Engineer: The target is 4a-hydroxytetrahydrobiopterin dehydratase from Flavobacteriales: MNTHGLNKSLKNLKYNWKIIDNKIQIKVEFKDFVTAFEFMQEISKECIRINHHPNWTNSYNKLKISLFTHDLQKITDLDFKLAKIIDHKLSEYKI

The starting nanobody, numbered sequentially, is: QVQLVESGGGLVQPGRSLRLSCAASGYNISTAGVAWYRQAPGKQRELVASITSNGFLMYADSVKGRFTISRDNGKNTVYLQMNSLKPEDTAVYYCNVLRPDYWGQGTQVTVSS

Predicted complex (target, then binder):
């Protein structure tokens, strides 16, 4: 997918996803750790279902999520599928 | 319309117990994590106890071993059993669902001689 196609796909996402280091990335702040952990548990179920997993870092209430298709060494439609799932779940939280 | 209604607060002597209840309507408590927070006068609201949607339990260090969070999905109600109460536990206690972020009105707990 070229840069034009990536930018178009990013604009179809609800939250502030960015292309960083050839990955799509979002940073989110929750009200506390237990809320962030609840979100991660919910997303983990979806990751198992679609067999696609994020690289993510959690520090207390902060969560950074990076999506990339390692087997293909690029951003793919599967990364955007997971990003849309993440957007949907984020809309259920006050962030 | 989600409503969370806390009850069971009151004035009790140190060392006694109280059981707080949070009845939910317009929301099924089995679908997301639930929590109890408290706020003492002049202090920030703090997490007391939580159950995530997958059953993971967390407690503030100050209440661990004394307080127990539970839920009854059949009654759509969340509980906080508070044993060995101390004056430091005096606060307004709030029920919260983690998703969406809805709060009850709070119930006062006062632990005093």
């Amino acid at each position: 997918m070229n840069t034009h196609g990536l930018n178009k796909s990013l604009k179809n996402l609800k939250y502030n996803w960015k292309i960083i280091d050839n990955k799509i990335q979002i940073k989110v702040e929750f009200k506390d750790f237990v809320t962030a952990f609840e979100f991660m548990q919910e997303i983990s179920k979806e990751c198992i279902r679609i067999n696609h997993h994020p690289n993510w870092t959690n520090s207390y209430n902060k969560l950074k999520i990076s999506l990339f298709t390692h087997d293909l060494q690029k951003i793919t439609d599967l990364d955007f599928k997971l990003a849309k799932i993440i957007d949907h779940k984020l809309s259920e939280y006050k962030i | 319309q989600v409503q969370l209604v806390e009850s069971g607060g009151g004035l009790v002597q140190p060392g006694r117990s109280l059981r707080l209840s949070c009845a939910a309507s317009g929301y099924n408590i089995s679908t997301a994590g639930v929590a109890w927070y408290r706020q003492a006068p002049g202090k920030q609201r703090e997490l007391v106890a939580s159950i995530t949607s997958n059953g993971f339990l967390m407690y503030a260090d100050s209440v661990k071993g004394r307080f127990t969070i539970s839920r009854d999905n059949g009654k759509n109600t969340v509980y906080l059993q508070m044993n060995s109460l101390k004056p430091e536990d005096t606060a307004v206690y709030y029920c919260n669902v983690l998703r969406p972020d809805y709060w009850g009105q709070g119930t006062q707990v006062t632990v005093s001689s």

Analyst: Every structure and effect on binding here comes from computation, not experiment.

Engineer: What happens with tyrosine in place of the binder's Gly33 and glutamine in place of Met58?

Analyst: A large predicted loss, with no reliable pose. Originally, Gly33's backbone hydrogen-bonds to target Glu38, and Met58 rests against target Phe33, Val34 and Phe37. Tyrosine may crowd the interface, or polar glutamine may suit that hydrophobic patch poorly.

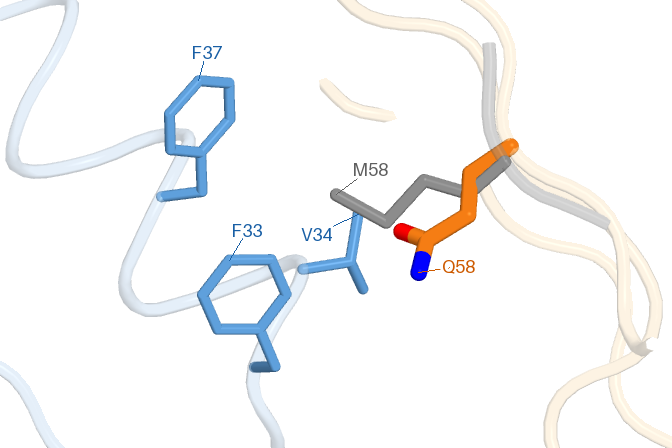
Glutamine replacing Met58, overlaid on the earlier pose near target Phe33, Val34 and Phe37, with the old side chain gray, the new orange and target residues blue. In every panel, a dashed line is a polar contact in that particular model; the text counts only contacts that most of the models share.

Engineer: And valine in place of Gly33, with isoleucine in place of Ser53?

Analyst: Predicted affinity is much lower, and the placement is uncertain. Ser53 in CDR2 hydrogen-bonds to target Glu38 through both backbone and side chain. Isoleucine lacks the hydroxyl, and valine may need room that glycine leaves free.

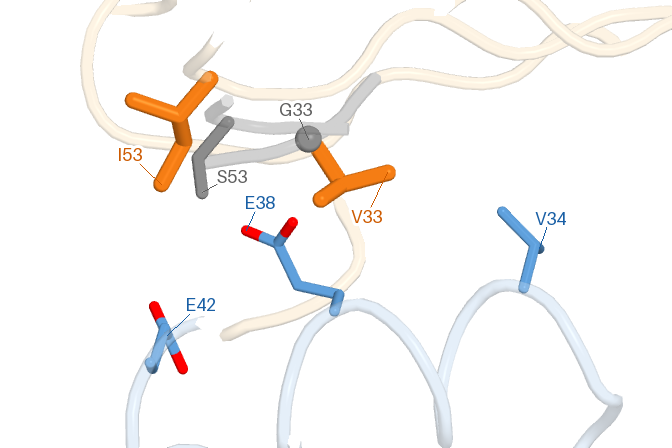
Isoleucine 53 and valine 33 overlaid on the earlier pose, near target Val34, Glu38 and Glu42.

Engineer: What about asparagine in place of both Thr52 and Ser53?

Analyst: That is predicted to be harmless, but no improvement. Asn52 preserves the hydrogen bond to target Gln41. Asn53 keeps its backbone bond to target Glu38, while its side chain switches to Glu42. Small polar residues seem tolerable here. The parent sequence stays.

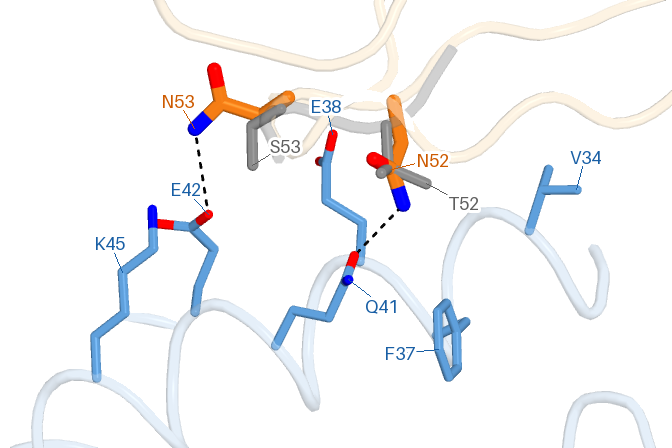
Asparagines 52 and 53 near target Glu38, Gln41 and Glu42.

Engineer: How does asparagine in place of Gly55 fare, with phenylalanine in place of Pro100?

Analyst: It gives a predicted gain and becomes the parent sequence. Position 55 has no lasting target contact either way. In CDR3, Pro100 only grazes target Glu92, whereas Phe100 packs against it and adds a hydrogen bond between their backbones. Unlike proline, phenylalanine has a backbone NH, which may help, though neither replacement appears alone. The gain comes despite lost contacts, including binder Arg99's salt bridge to target Glu42.

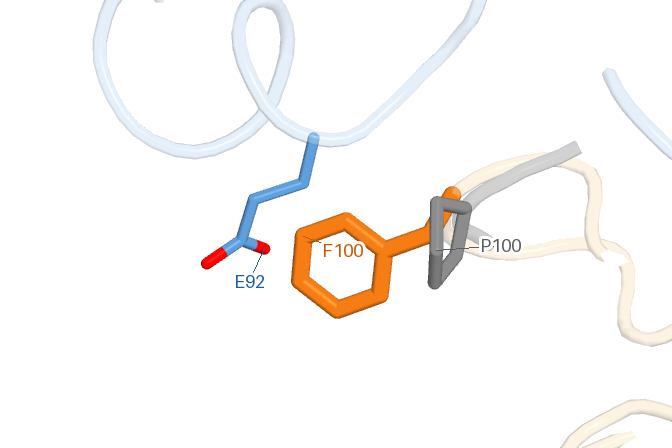
Phenylalanine replacing Pro100 beside target Glu92.

Engineer: What of serine in place of Thr52 and threonine in place of Asn96?

Analyst: This mutant is predicted to be very harmful. Ser52 still hydrogen-bonds to target Gln41 but stops packing against it, and Thr96 loses the bond to target Lys31. Binder Phe100's contacts with Glu92 and Asp101's salt bridge to Lys31 also vanish, suggesting that CDR3 loosens.

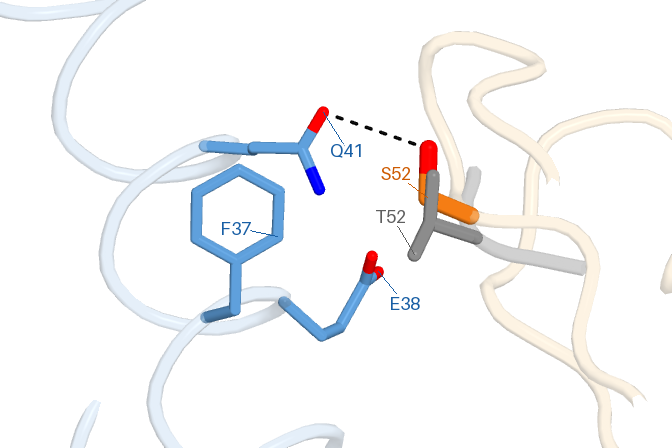
Serine replacing Thr52 near target Phe37, Glu38 and Gln41.

Engineer: Suppose we put glycine in place of Phe56 and lysine in place of Phe100?

Analyst: Predicted affinity falls sharply, and no dependable pose emerges. Both rings lie against the target, Phe56 on Phe37 and Phe100 on Glu92. Glycine offers no packing surface, and lysine's charge, though opposite to Glu92's, does not appear to compensate.

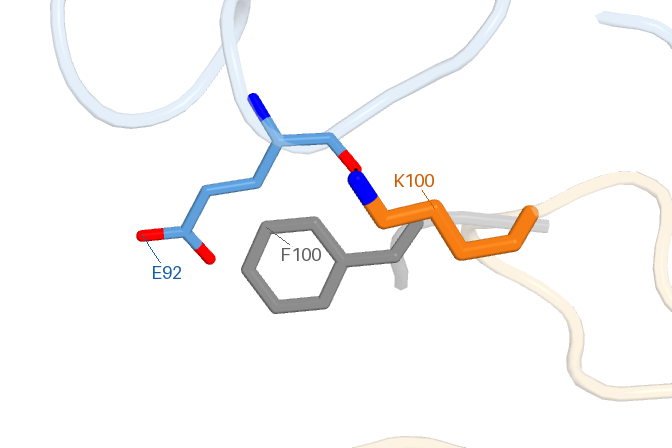
Lysine replacing Phe100 beside target Glu92.

Engineer: And asparagine in place of Ser50, with glutamate in place of Asp101?

Analyst: The predicted loss is large, with the binder's position unresolved. Ser50 just brushes target Val34, while Asp101 forms a salt bridge with target Lys31 and packs against Lys94. Glutamate keeps the charge, so its extra length or crowding by asparagine may be responsible.

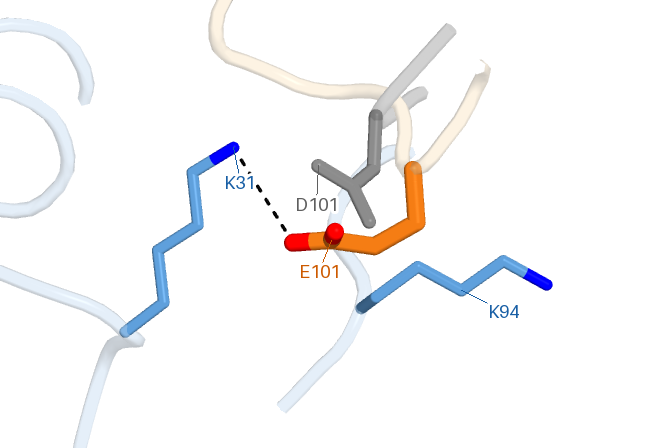
Glutamate replacing Asp101 near target Lys31 and Lys94.

Engineer: What does glutamine in place of Ser53 do, alongside threonine in place of Asp101?

Analyst: The pair is predicted to be strongly harmful and yields no trustworthy pose. Threonine cannot form the salt bridge with target Lys31. Glutamine may be too long to reproduce serine's hydrogen bonds to target Glu38 and Glu42.

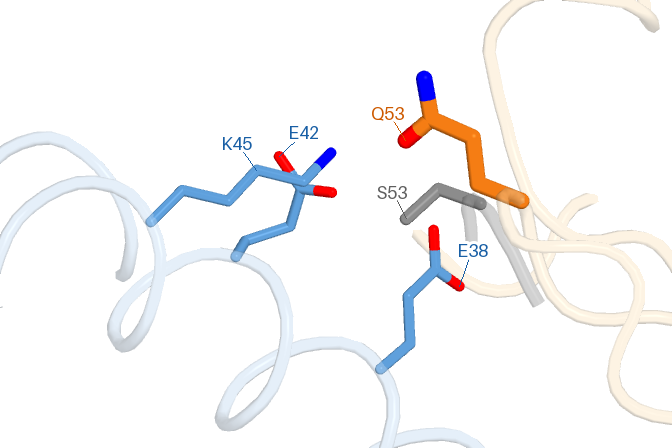
Glutamine replacing Ser53 near target Glu38, Glu42 and Lys45.

Engineer: How about glutamine in place of Asn96 and methionine in place of Arg99?

Analyst: Predicted affinity is far lower, without a settled pose. Arg99 packs against target Glu92 and Tyr93 and pairs with Glu92's charge. Methionine would remove possible repulsion from target Lys89, but also that salt bridge. Glutamine may overshoot Asn96's partner, target Lys31.

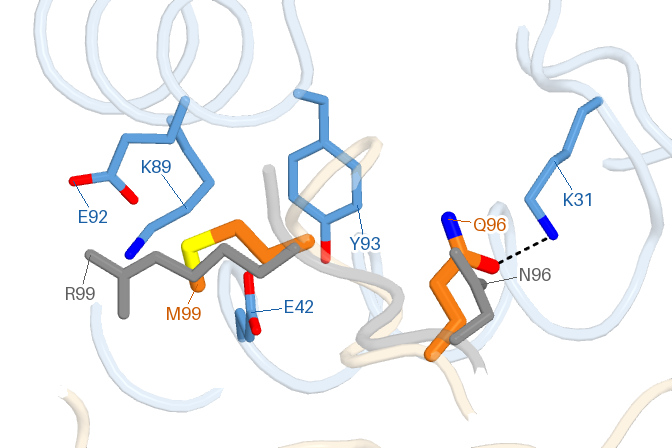
Methionine 99 and glutamine 96 near target Lys31, Lys89, Glu92 and Tyr93.

Engineer: And lysine in place of Thr52, with tryptophan in place of Asn96?

Analyst: A heavy predicted loss, with no convincing placement. The parent's compact side chains hydrogen-bond to target Gln41 and Lys31 respectively, and these much larger ones may not fit.

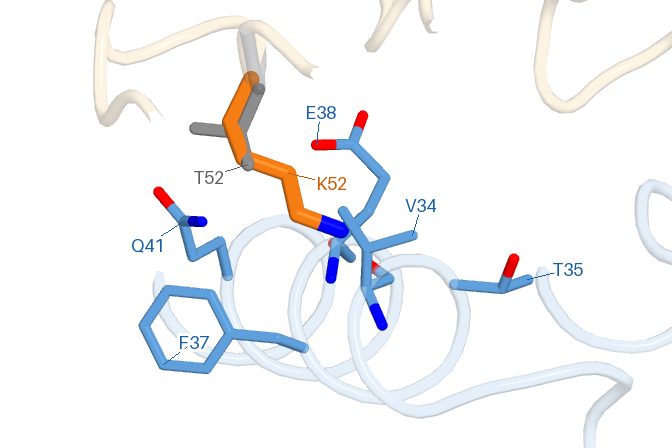
Lysine replacing Thr52, overlaid on the earlier pose near target Phe37, Glu38 and Gln41.

Engineer: What follows from aspartate in place of Gly33 and serine in place of Asn96?

Analyst: The mutant is predicted to be very harmful, and its pose is unclear. Gly33 now skims target Glu38, which could repel aspartate. Serine may be too short to reach target Lys31 as Asn96 does.

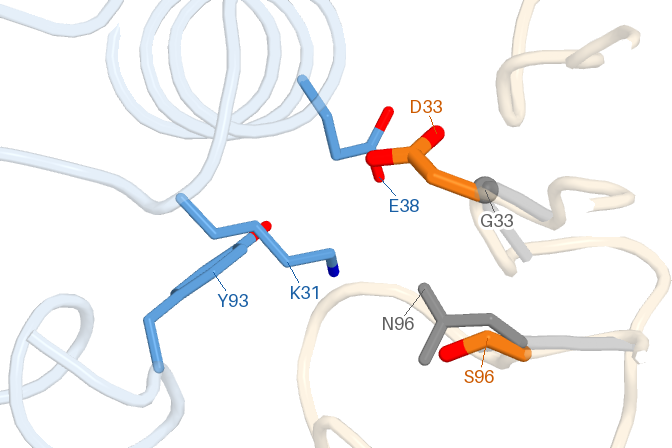
Aspartate 33 and serine 96 overlaid on the earlier pose, near target Lys31, Glu38 and Tyr93.

Engineer: Consider tryptophan in place of Met58 and arginine in place of Leu98.

Analyst: Predicted affinity drops steeply, leaving no reliable pose. Both original residues pack against target Val34, with Leu98 also against Glu38. Rigid tryptophan may not fit where methionine bends, and arginine brings charge to a partly hydrophobic site.

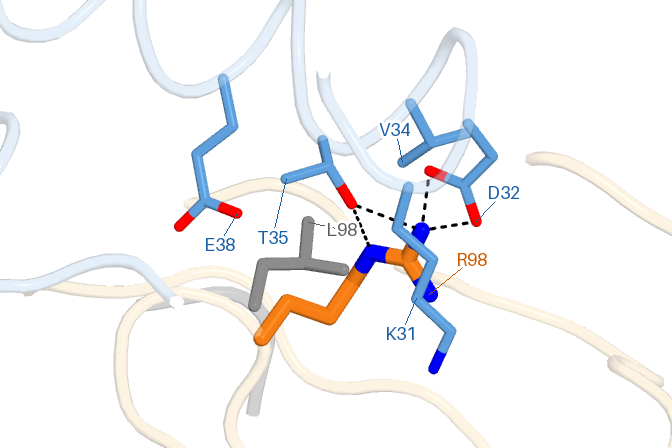
Arginine replacing Leu98 near target Val34, Thr35 and Glu38.

Engineer: What if arginine in place of Leu98 comes with serine in place of Asn54?

Analyst: There is a large predicted loss, again without a credible pose. Serine may fall short of target Gln41 and Lys45, Asn54's hydrogen-bond partners. Arg98, shared with the previous mutant, is suspect but never appears alone.

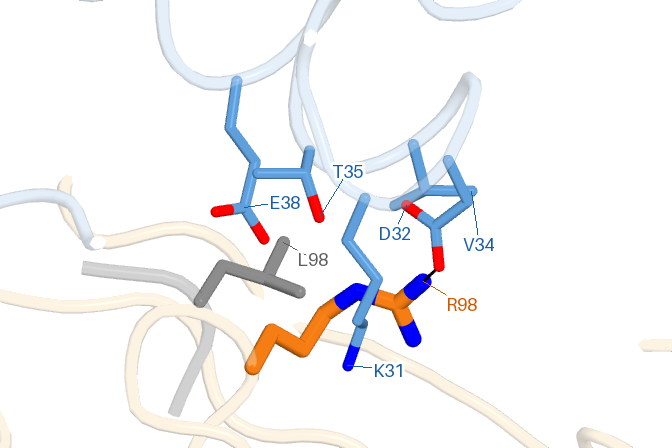
Arginine replacing Leu98 near target Lys31, Val34 and Glu38.

Engineer: And tyrosine in place of both Phe100 and Asp101?

Analyst: Predicted affinity is much lower. Both tyrosines hydrogen-bond to target Lys31, but the salt bridge there is gone, as are these positions' contacts with target Glu92 and Lys94. The new bonds seem a poor exchange.

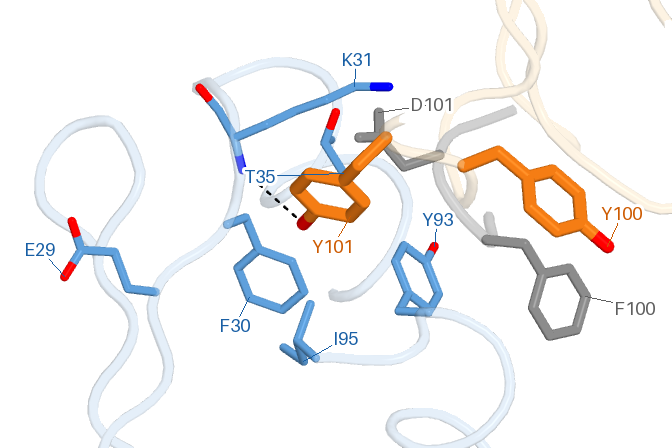
Tyrosines 100 and 101 near target Phe30, Lys31 and Tyr93, with the old binder overlaid on the new pose.

Engineer: What about glutamine in place of Asn54 and aspartate in place of Asn96?

Analyst: They are predicted to be strongly harmful. Gln54 packs against target Gln41 and Lys45 without hydrogen-bonding, and Asp96 gains a salt bridge to target Lys31. However, binder Phe100 loses its hold on target Glu92, which may outweigh the new charge pair.

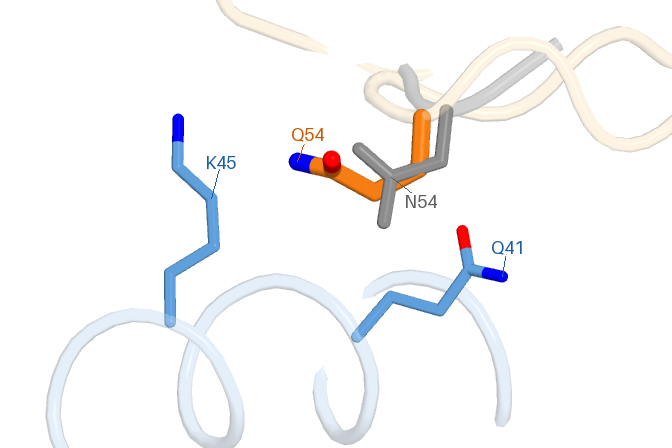
Glutamine replacing Asn54 beside target Gln41 and Lys45.

Engineer: And asparagine in place of Thr31, with leucine in place of Asn54?

Analyst: Predicted affinity is higher, so both replacements are kept. Binder position 31 in CDR1 has no stable target contact before or after. Leu54 trades hydrogen bonds for packing against target Gln41 and Lys45, whose side-chain carbons may suit a nonpolar neighbor. Gln54 makes similar contacts, so contacts alone do not explain the gain, and leucine's contribution is not isolated.

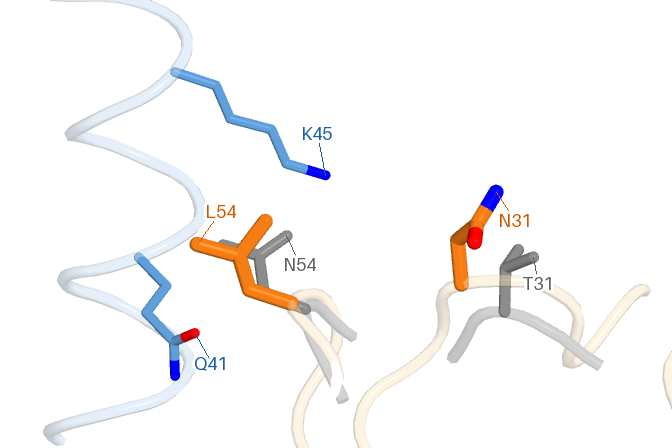
Leucine 54 and asparagine 31, with target Gln41 and Lys45.

Engineer: Which design is best overall?

Analyst: That mutant, carrying Asn31, Leu54, Asn55 and Phe100. Its predicted affinity is far above the starting design's, with moderate confidence in the interface: QVQLVESGGGLVQPGRSLRLSCAASGYNISNAGVAWYRQAPGKQRELVASITSLNFLMYADSVKGRFTISRDNGKNTVYLQMNSLKPEDTAVYYCNVLRFDYWGQGTQVTVSS

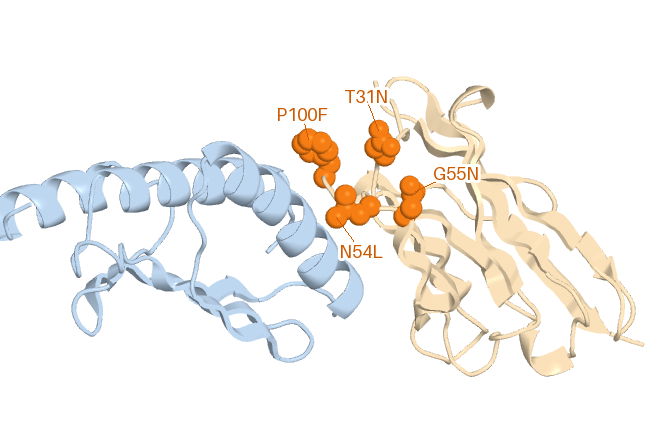
The final complex, with the target pale blue, the binder pale orange and changed side chains as orange spheres.

Engineer: What does this target want from a binder?

Analyst: The predictions favor hydrophobic binder residues, Leu47, Phe56, Met58 and Leu98, over the target's Phe33, Val34 and Phe37. Small polar residues at binder positions 52 and 53 suit target Gln41 and Glu38, with Leu54 against Gln41 and Lys45. Binder Asn96 and Asp101 engage target Lys31, Tyr37 hydrogen-bonds to target Asp32, and Arg99 and Phe100 hold target Glu92.

Since replacements come in pairs, the warnings are tentative. The predictions argue against adding a side chain at Gly33, placing arginine at 98, changing Asn96 or Asp101, or giving up Phe100's contact with target Glu92.